Biochemist: Our starting design is this nanobody: QVQLVESGGGLVQPGGSLRLSCAASGFPVGWYPMTWVRQAPGKGPEWIAVIFMGLIEYRTDSTKGRFTISRDNAKNTLYLQMTSLKPEDTALYYCAKVKFINLVSTIKYRGPGTQVTVSS

Its target is a bacterial phage P1-related protein: MRNQPDWLPPLVLLEDCGGDWDRYLETIYAYFKKDFIDSRPLFRGRRIALKRHPVSQGKEATFWHMTSEGKDEATRTPDLRRCERIRWPRPIIEQADAQGLKVWVSVRNKEDRIHIWLEGEDYVVVLAKRKDYVLPWTAFLVIYEHTRRKLRKEFEAYSRSQV

In silico complex, binder last:
Amino acid sequence: MRNQPDWLPPLVLLEDCGGDWDRYLETIYAYFKKDFIDSRPLFRGRRIALKRHPVSQGKEATFWHMTSEGKDEATRTPDLRRCERIRWPRPIIEQADAQGLKVWVSVRNKEDRIHIWLEGEDYVVVLAKRKDYVLPWTAFLVIYEHTRRKLRKEFEAYSRSQV
Amino acid sequence: QVQLVESGGGLVQPGGSLRLSCAASGFPVGWYPMTWVRQAPGKGPEWIAVIFMGLIEYRTDSTKGRFTISRDNAKNTLYLQMTSLKPEDTALYYCAKVKFINLVSTIKYRGPGTQVTVSS
């Protein structure tokens, strides 16, 4: 059974906008702006910043990273499942410890990346660790079992190293 | 500023092939529903296909199997590959950024079009 936890906002569905993609894209951006531009969470006492550049269509890179897949800015494509969950990263960041979510640090491209895994919903929020702040990097769904096994191994290795 | 510019039309013999291009600027084509539409003189517009998020829906039975919609996100360009062309394919072909992802889509932005003429 896949019940959404009550501390998370509802999904933002395309059908709630009548299937109007332009309206939907602006709707999910308005939520992102409220959560990460007009106000900002702390993560374990560290301030949150945003990856602004490259800006596309007046929207910050973090917004595009959280709503799409792909390595390159020119070829990335929207991921509707990520778009639907645009309201989730903010409370997941704020409540990670209070809700007992799996949190670990691993190295990606020679940078420390904080992973916050809401295991019951197979949803991961990724923050880039900087010296005195954190940077929301991306968020994604765990679709494949091999990915779930990889993440579990990373968490277990990290937990072992914290002894 | 949104801009769409079609190219690749021209005169072609029946049975021939053409590849139409639609160069887009001001927005990334991979993020929006995109379509090819054709219009012959004195006829209403005919929706050939819609592409969005890797999903493709062909909406004109007479072109199914002969026309293929595709895109190249790196070049920000939409394509229509046309094969086995017939005289009844003669029309102005244009690309469009559409508002809805279903069959009731409406055109938000379109290009000026490129003429395809299939004649002996």

How does the nanobody sit?

Structural biologist: The poses and binding calls here all come from structure prediction rather than measurement. With each chain numbered sequentially, the site centres on target W21, surrounded by binder W31, Y32 and P33 from CDR1 and F52 and M53 from CDR2. In CDR3, K99 and K108 form salt bridges with target D20 and D22, respectively.

Biochemist: Call the best design at each point the parent. Does the F52N/M53L variant bind more tightly or more loosely than our starting parent?

Structural biologist: More loosely, by prediction. Binder F52 and M53 both lie against target W21, and M53 also reaches target P78 and L80. The variant cannot be placed reliably. Polar asparagine may cover tryptophan poorly, but this pair cannot separate the two replacements.

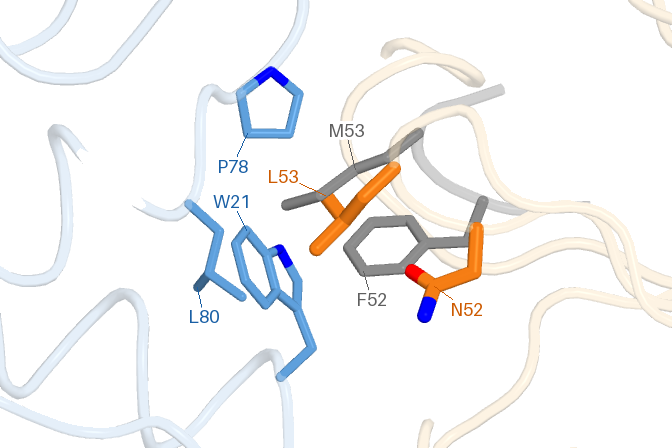
F52N/M53L beside target W21, P78 and L80, with old side chains gray, new ones orange and target residues blue. The close-ups each come from a single predicted structure, whose polar contacts are dashed; only those that persist from model to model count as bonds in the text.

Biochemist: Would W31V outcompete the parent?

Structural biologist: Yes, it is predicted to, and it becomes the parent. Binder W31 spreads across target W21, L25, W64, T67, S68, T77 and P78. Valine nestles against just target W64 and P78, keeping the backbone hydrogen bond to target W21, while binder framework residue N73 gains contact with target T75. A smaller side chain may let CDR1 seat better.

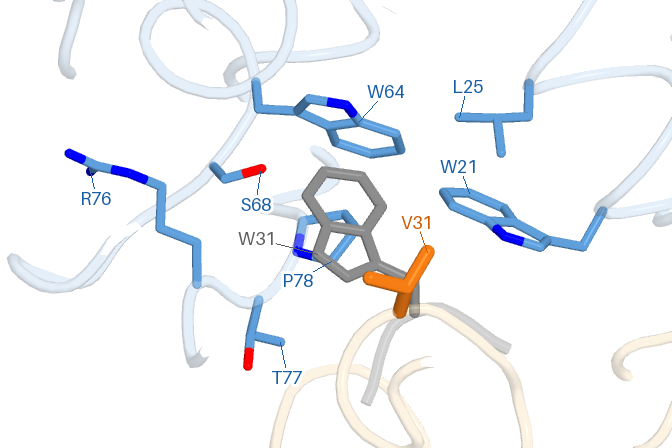
W31V among target W21, L25, W64, T77 and P78.

Biochemist: Is binding gained or reduced with P28L/G30V?

Structural biologist: Neither; predicted binding is about the same, so the parent stays. In CDR1, P28 rests on target Q57, which leucine only grazes, while valine leans on target R76 and T77 more than glycine does. A loss and a gain may cancel.

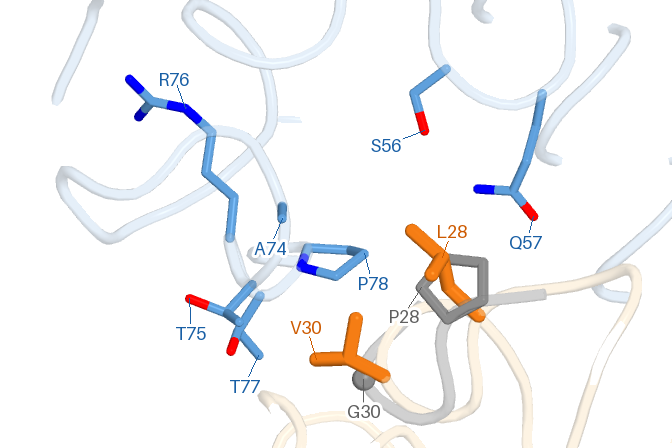
P28L/G30V near target Q57, R76 and T77.

Biochemist: How would G26A/G30D change engagement with the target?

Structural biologist: It greatly weakens predicted engagement. Both CDR1 glycines only skim the target, G26 at target Q57 and G30 along target R76 to P78. With no dependable pose for the variant, I can only suggest that the loop needs glycine's flexibility or tolerates aspartate's charge poorly.

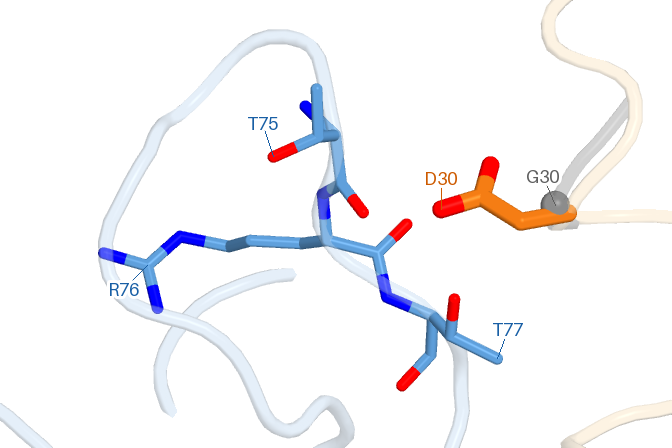
G30D laid onto the parent's pose, beside target T75, R76 and T77.

Biochemist: Any binding penalty from P28Y/I101W?

Structural biologist: Yes, a large predicted penalty. Binder P28 contacts target Q57, whereas I101 in CDR3 has no consistent partner in this parent. The variant's placement is uncertain. Two bulky aromatics may be hard to accommodate, or losing proline may loosen CDR1.

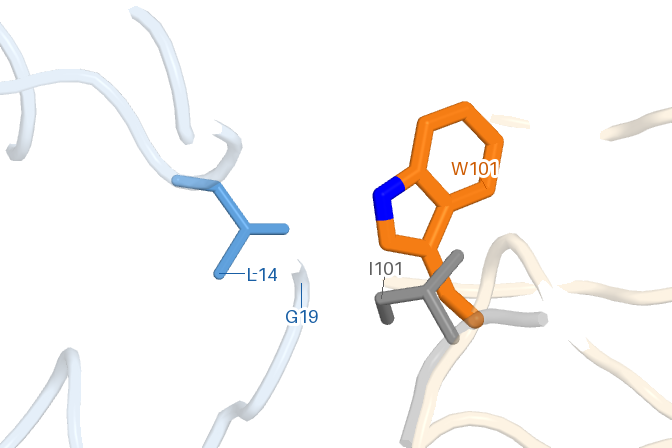
I101W with target L14 and G19.

Biochemist: Does F27V/M53L bind more tightly or more loosely than the parent?

Structural biologist: More tightly in the prediction, and both replacements carry forward. Binder F27 brushes target Q57, while valine makes no lasting contact. Leucine at 53 keeps methionine's hydrophobic contacts with target W21 and P78 but gives up target D79 and L80. Binder G30 gains a backbone hydrogen bond to target T77, and binder K97 a salt bridge to target D22. Neither replacement earns sole credit, though F52N now looks the likelier culprit in F52N/M53L.

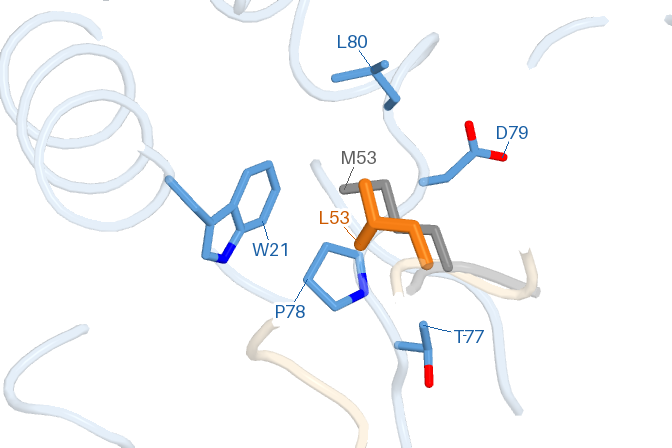
M53L beside target W21, P78, D79 and L80.

Biochemist: Would K97H/F100H outcompete the parent?

Structural biologist: No, it is predicted to lose badly. In CDR3, K97 pairs with target D22, and F100 lies over target G18, G19 and D20. No trustworthy pose emerges for the variant. Histidine, mostly neutral and fairly polar, may replace neither lysine's charge nor phenylalanine's greasy face.

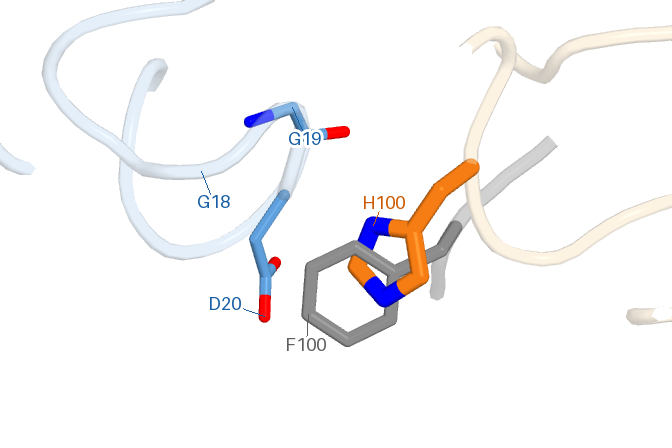
F100H near target G18, G19 and D20.

Biochemist: Is binding gained or reduced with K99R?

Structural biologist: Gained, as modelled, making this the parent. Arginine preserves this CDR3 lysine's salt bridge to target D20 and backbone hydrogen bond with target W21, and adds contact with target D22. Its broad, positively charged tip probably suits this acidic patch.

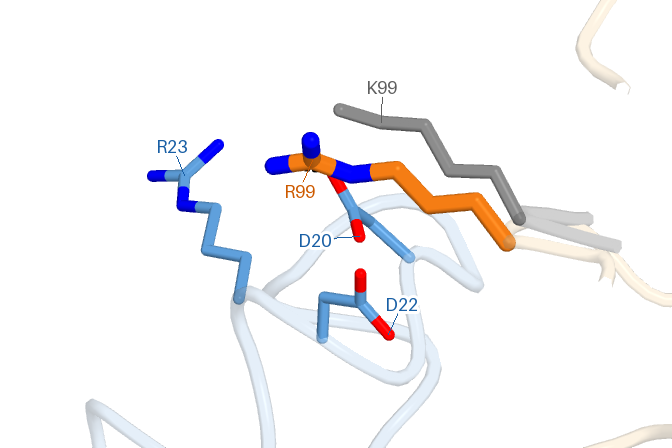
K99R with target D20, D22 and R23.

Biochemist: How would P28Y/K97H change engagement?

Structural biologist: It sharply weakens computed engagement. The binder gives up the proline against target Q57 and the lysine paired with target D22, and finds no convincing placement. Each replacement also appears in an earlier losing pair, so both are suspect, but neither is isolated.

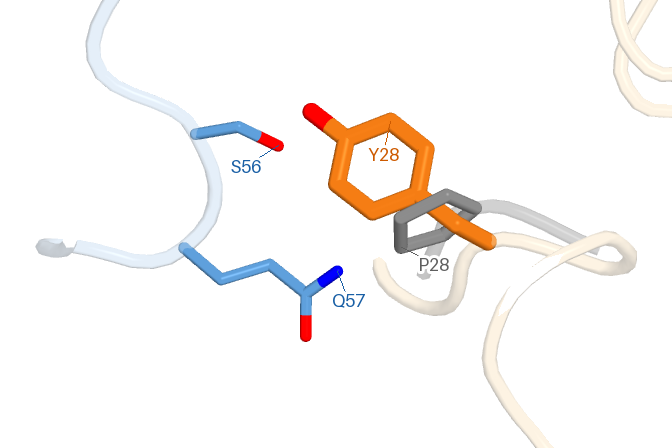
P28Y beside target S56 and Q57.

Biochemist: Any penalty from restoring tryptophan with V31W?

Structural biologist: Yes, a heavy one is predicted. Compared with valine, tryptophan adds contacts with target S68 and T77 and a hydrogen bond to the backbone of target R76. But binder G30 and N73 lose hydrogen bonds to target T77 and T75, and binder L53 leaves target W21. The large ring seems to make its own contacts at its neighbours' expense.

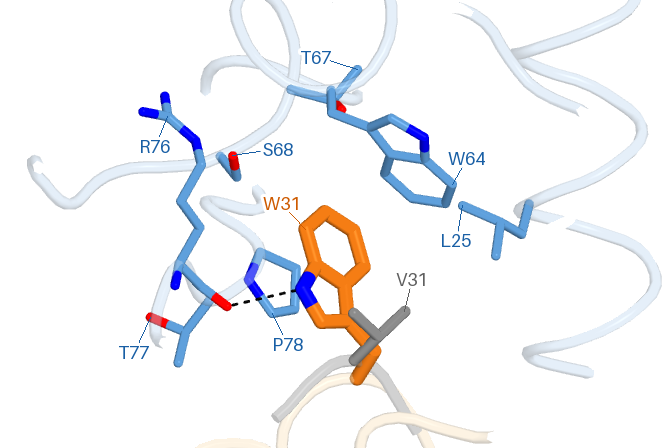
V31W among target W64, S68, R76, T77 and P78.

Biochemist: Does L103G/K108Q bind more tightly or more loosely?

Structural biologist: More tightly, the prediction says, so it becomes the parent. Neither CDR3 residue holds a steady contact beforehand; afterwards, glycine just brushes target G18 and glutamine target D22. Binder Y32 gains contact with target D22, but binder P33 leaves target W21. Binder R99 also loses its packing against target D20 and its backbone bond with target W21. These contacts do not explain the improvement.

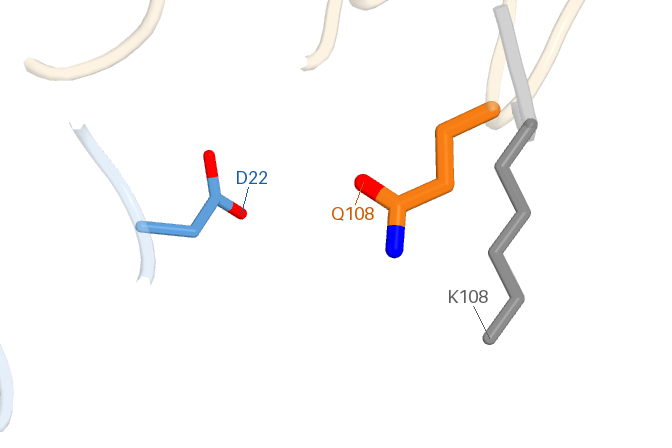
K108Q near target D22.

Biochemist: Would L53I outcompete the parent?

Structural biologist: No, it is expected to lose by a wide margin. Binder L53 fits against target W21 and P78, whereas the isoleucine variant has no reliable pose. The two are equal in size and similarly hydrophobic, so branching next to the backbone is the likely problem.

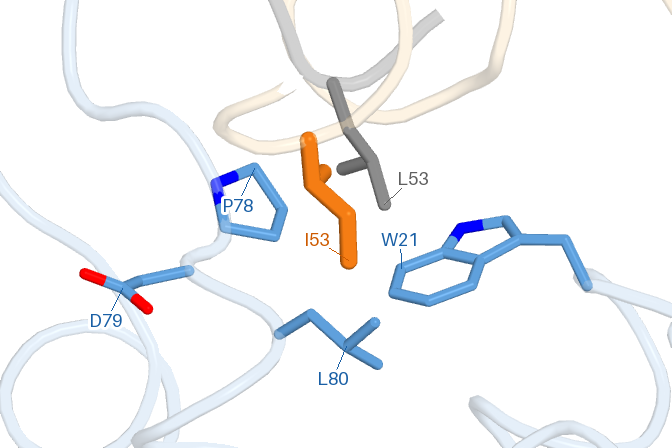
L53I with target W21, P78, D79 and L80.

Biochemist: Is binding gained or reduced with V27T/L53V?

Structural biologist: Much reduced, by prediction. Binder V27 only grazes target Q57, while binder L53 meets target W21 and P78; the variant's contacts are uncertain. Valine branches next to the backbone as isoleucine does, suggesting the same shape problem, though the polar threonine may contribute.

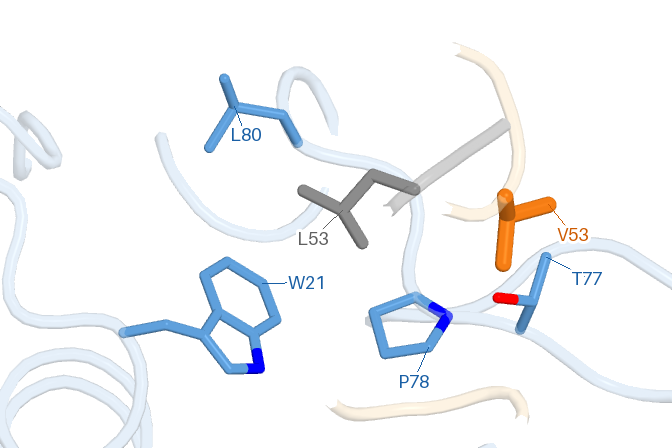
L53V laid onto the parent's pose, near target W21, T77, P78 and L80.

Biochemist: How would F52L/K97R change engagement?

Structural biologist: It weakens modelled engagement. Leucine still touches target W21 and arginine still bridges to target D22, but binder Y32 loses its contact with target W21. Either replacement could be shifting the cluster around that tryptophan.

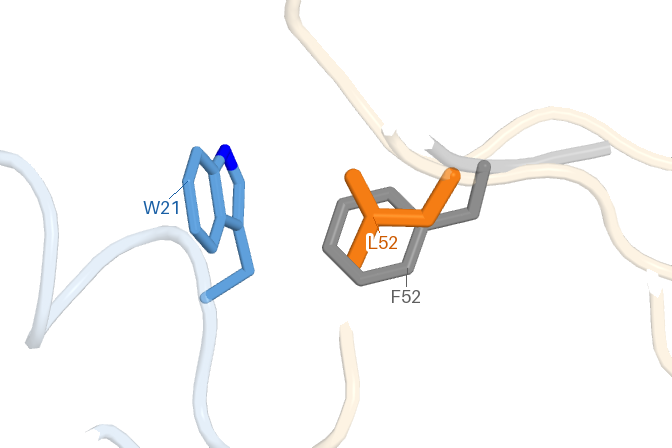
F52L beside target W21.

Biochemist: Any binding penalty from F52H?

Structural biologist: Yes, a large computed penalty. Like phenylalanine, histidine lies against target W21, and binder P33 even regains contact there, so the contacts alone do not account for it. A smaller, more polar ring is probably a poorer partner for tryptophan.

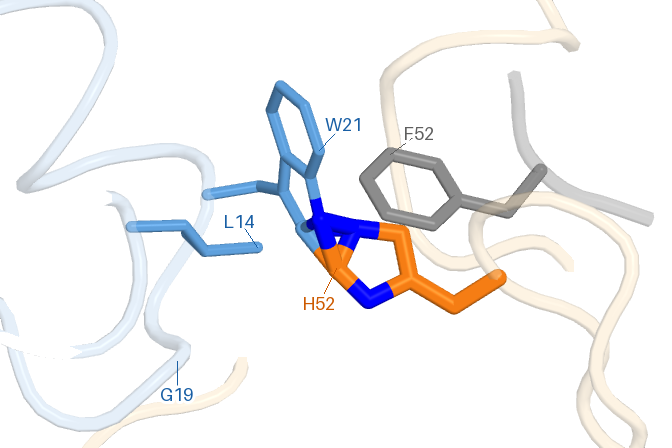
F52H with target L14, G19 and W21.

Biochemist: Which design ranks best overall?

Structural biologist: The one carrying F27V/W31V/M53L/K99R/L103G/K108Q, which has a confidently modelled interface and is predicted to bind far better than the start: QVQLVESGGGLVQPGGSLRLSCAASGVPVGVYPMTWVRQAPGKGPEWIAVIFLGLIEYRTDSTKGRFTISRDNAKNTLYLQMTSLKPEDTALYYCAKVRFINGVSTIQYRGPGTQVTVSS

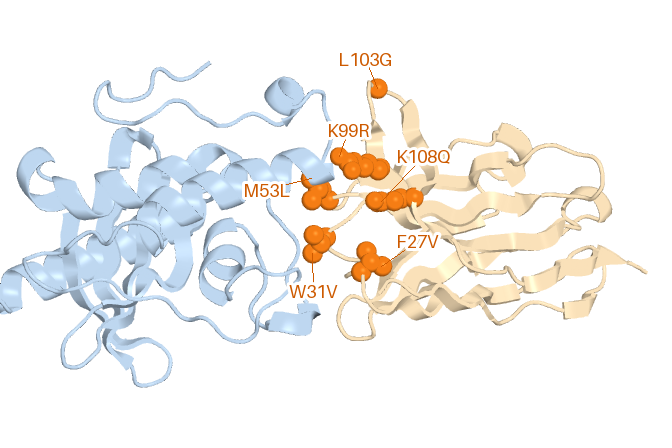
The whole final complex, with the target pale blue, the binder pale orange and side chains that differ from the start as orange spheres.

Biochemist: What does this target want from a binder?

Structural biologist: The predictions favor a closely fitted hydrophobic cluster around target W21, built from binder Y32, F52 and L53. They favor compact valine at binder 31 against target W64 and P78, with the backbones of binder G30 and V31 hydrogen bonding to target T77 and W21. Binder P28 and N73 support the edges at target Q57 and T75, and positively charged binder K97 and R99 pair with target D22 and D20.

On the binder, they disfavor tryptophan at 31, polar side chains at 52 and branching next to the backbone at 53. Tyrosine at 28, aspartate at 30 and histidine at 97 also look best avoided, though that evidence comes only from paired replacements.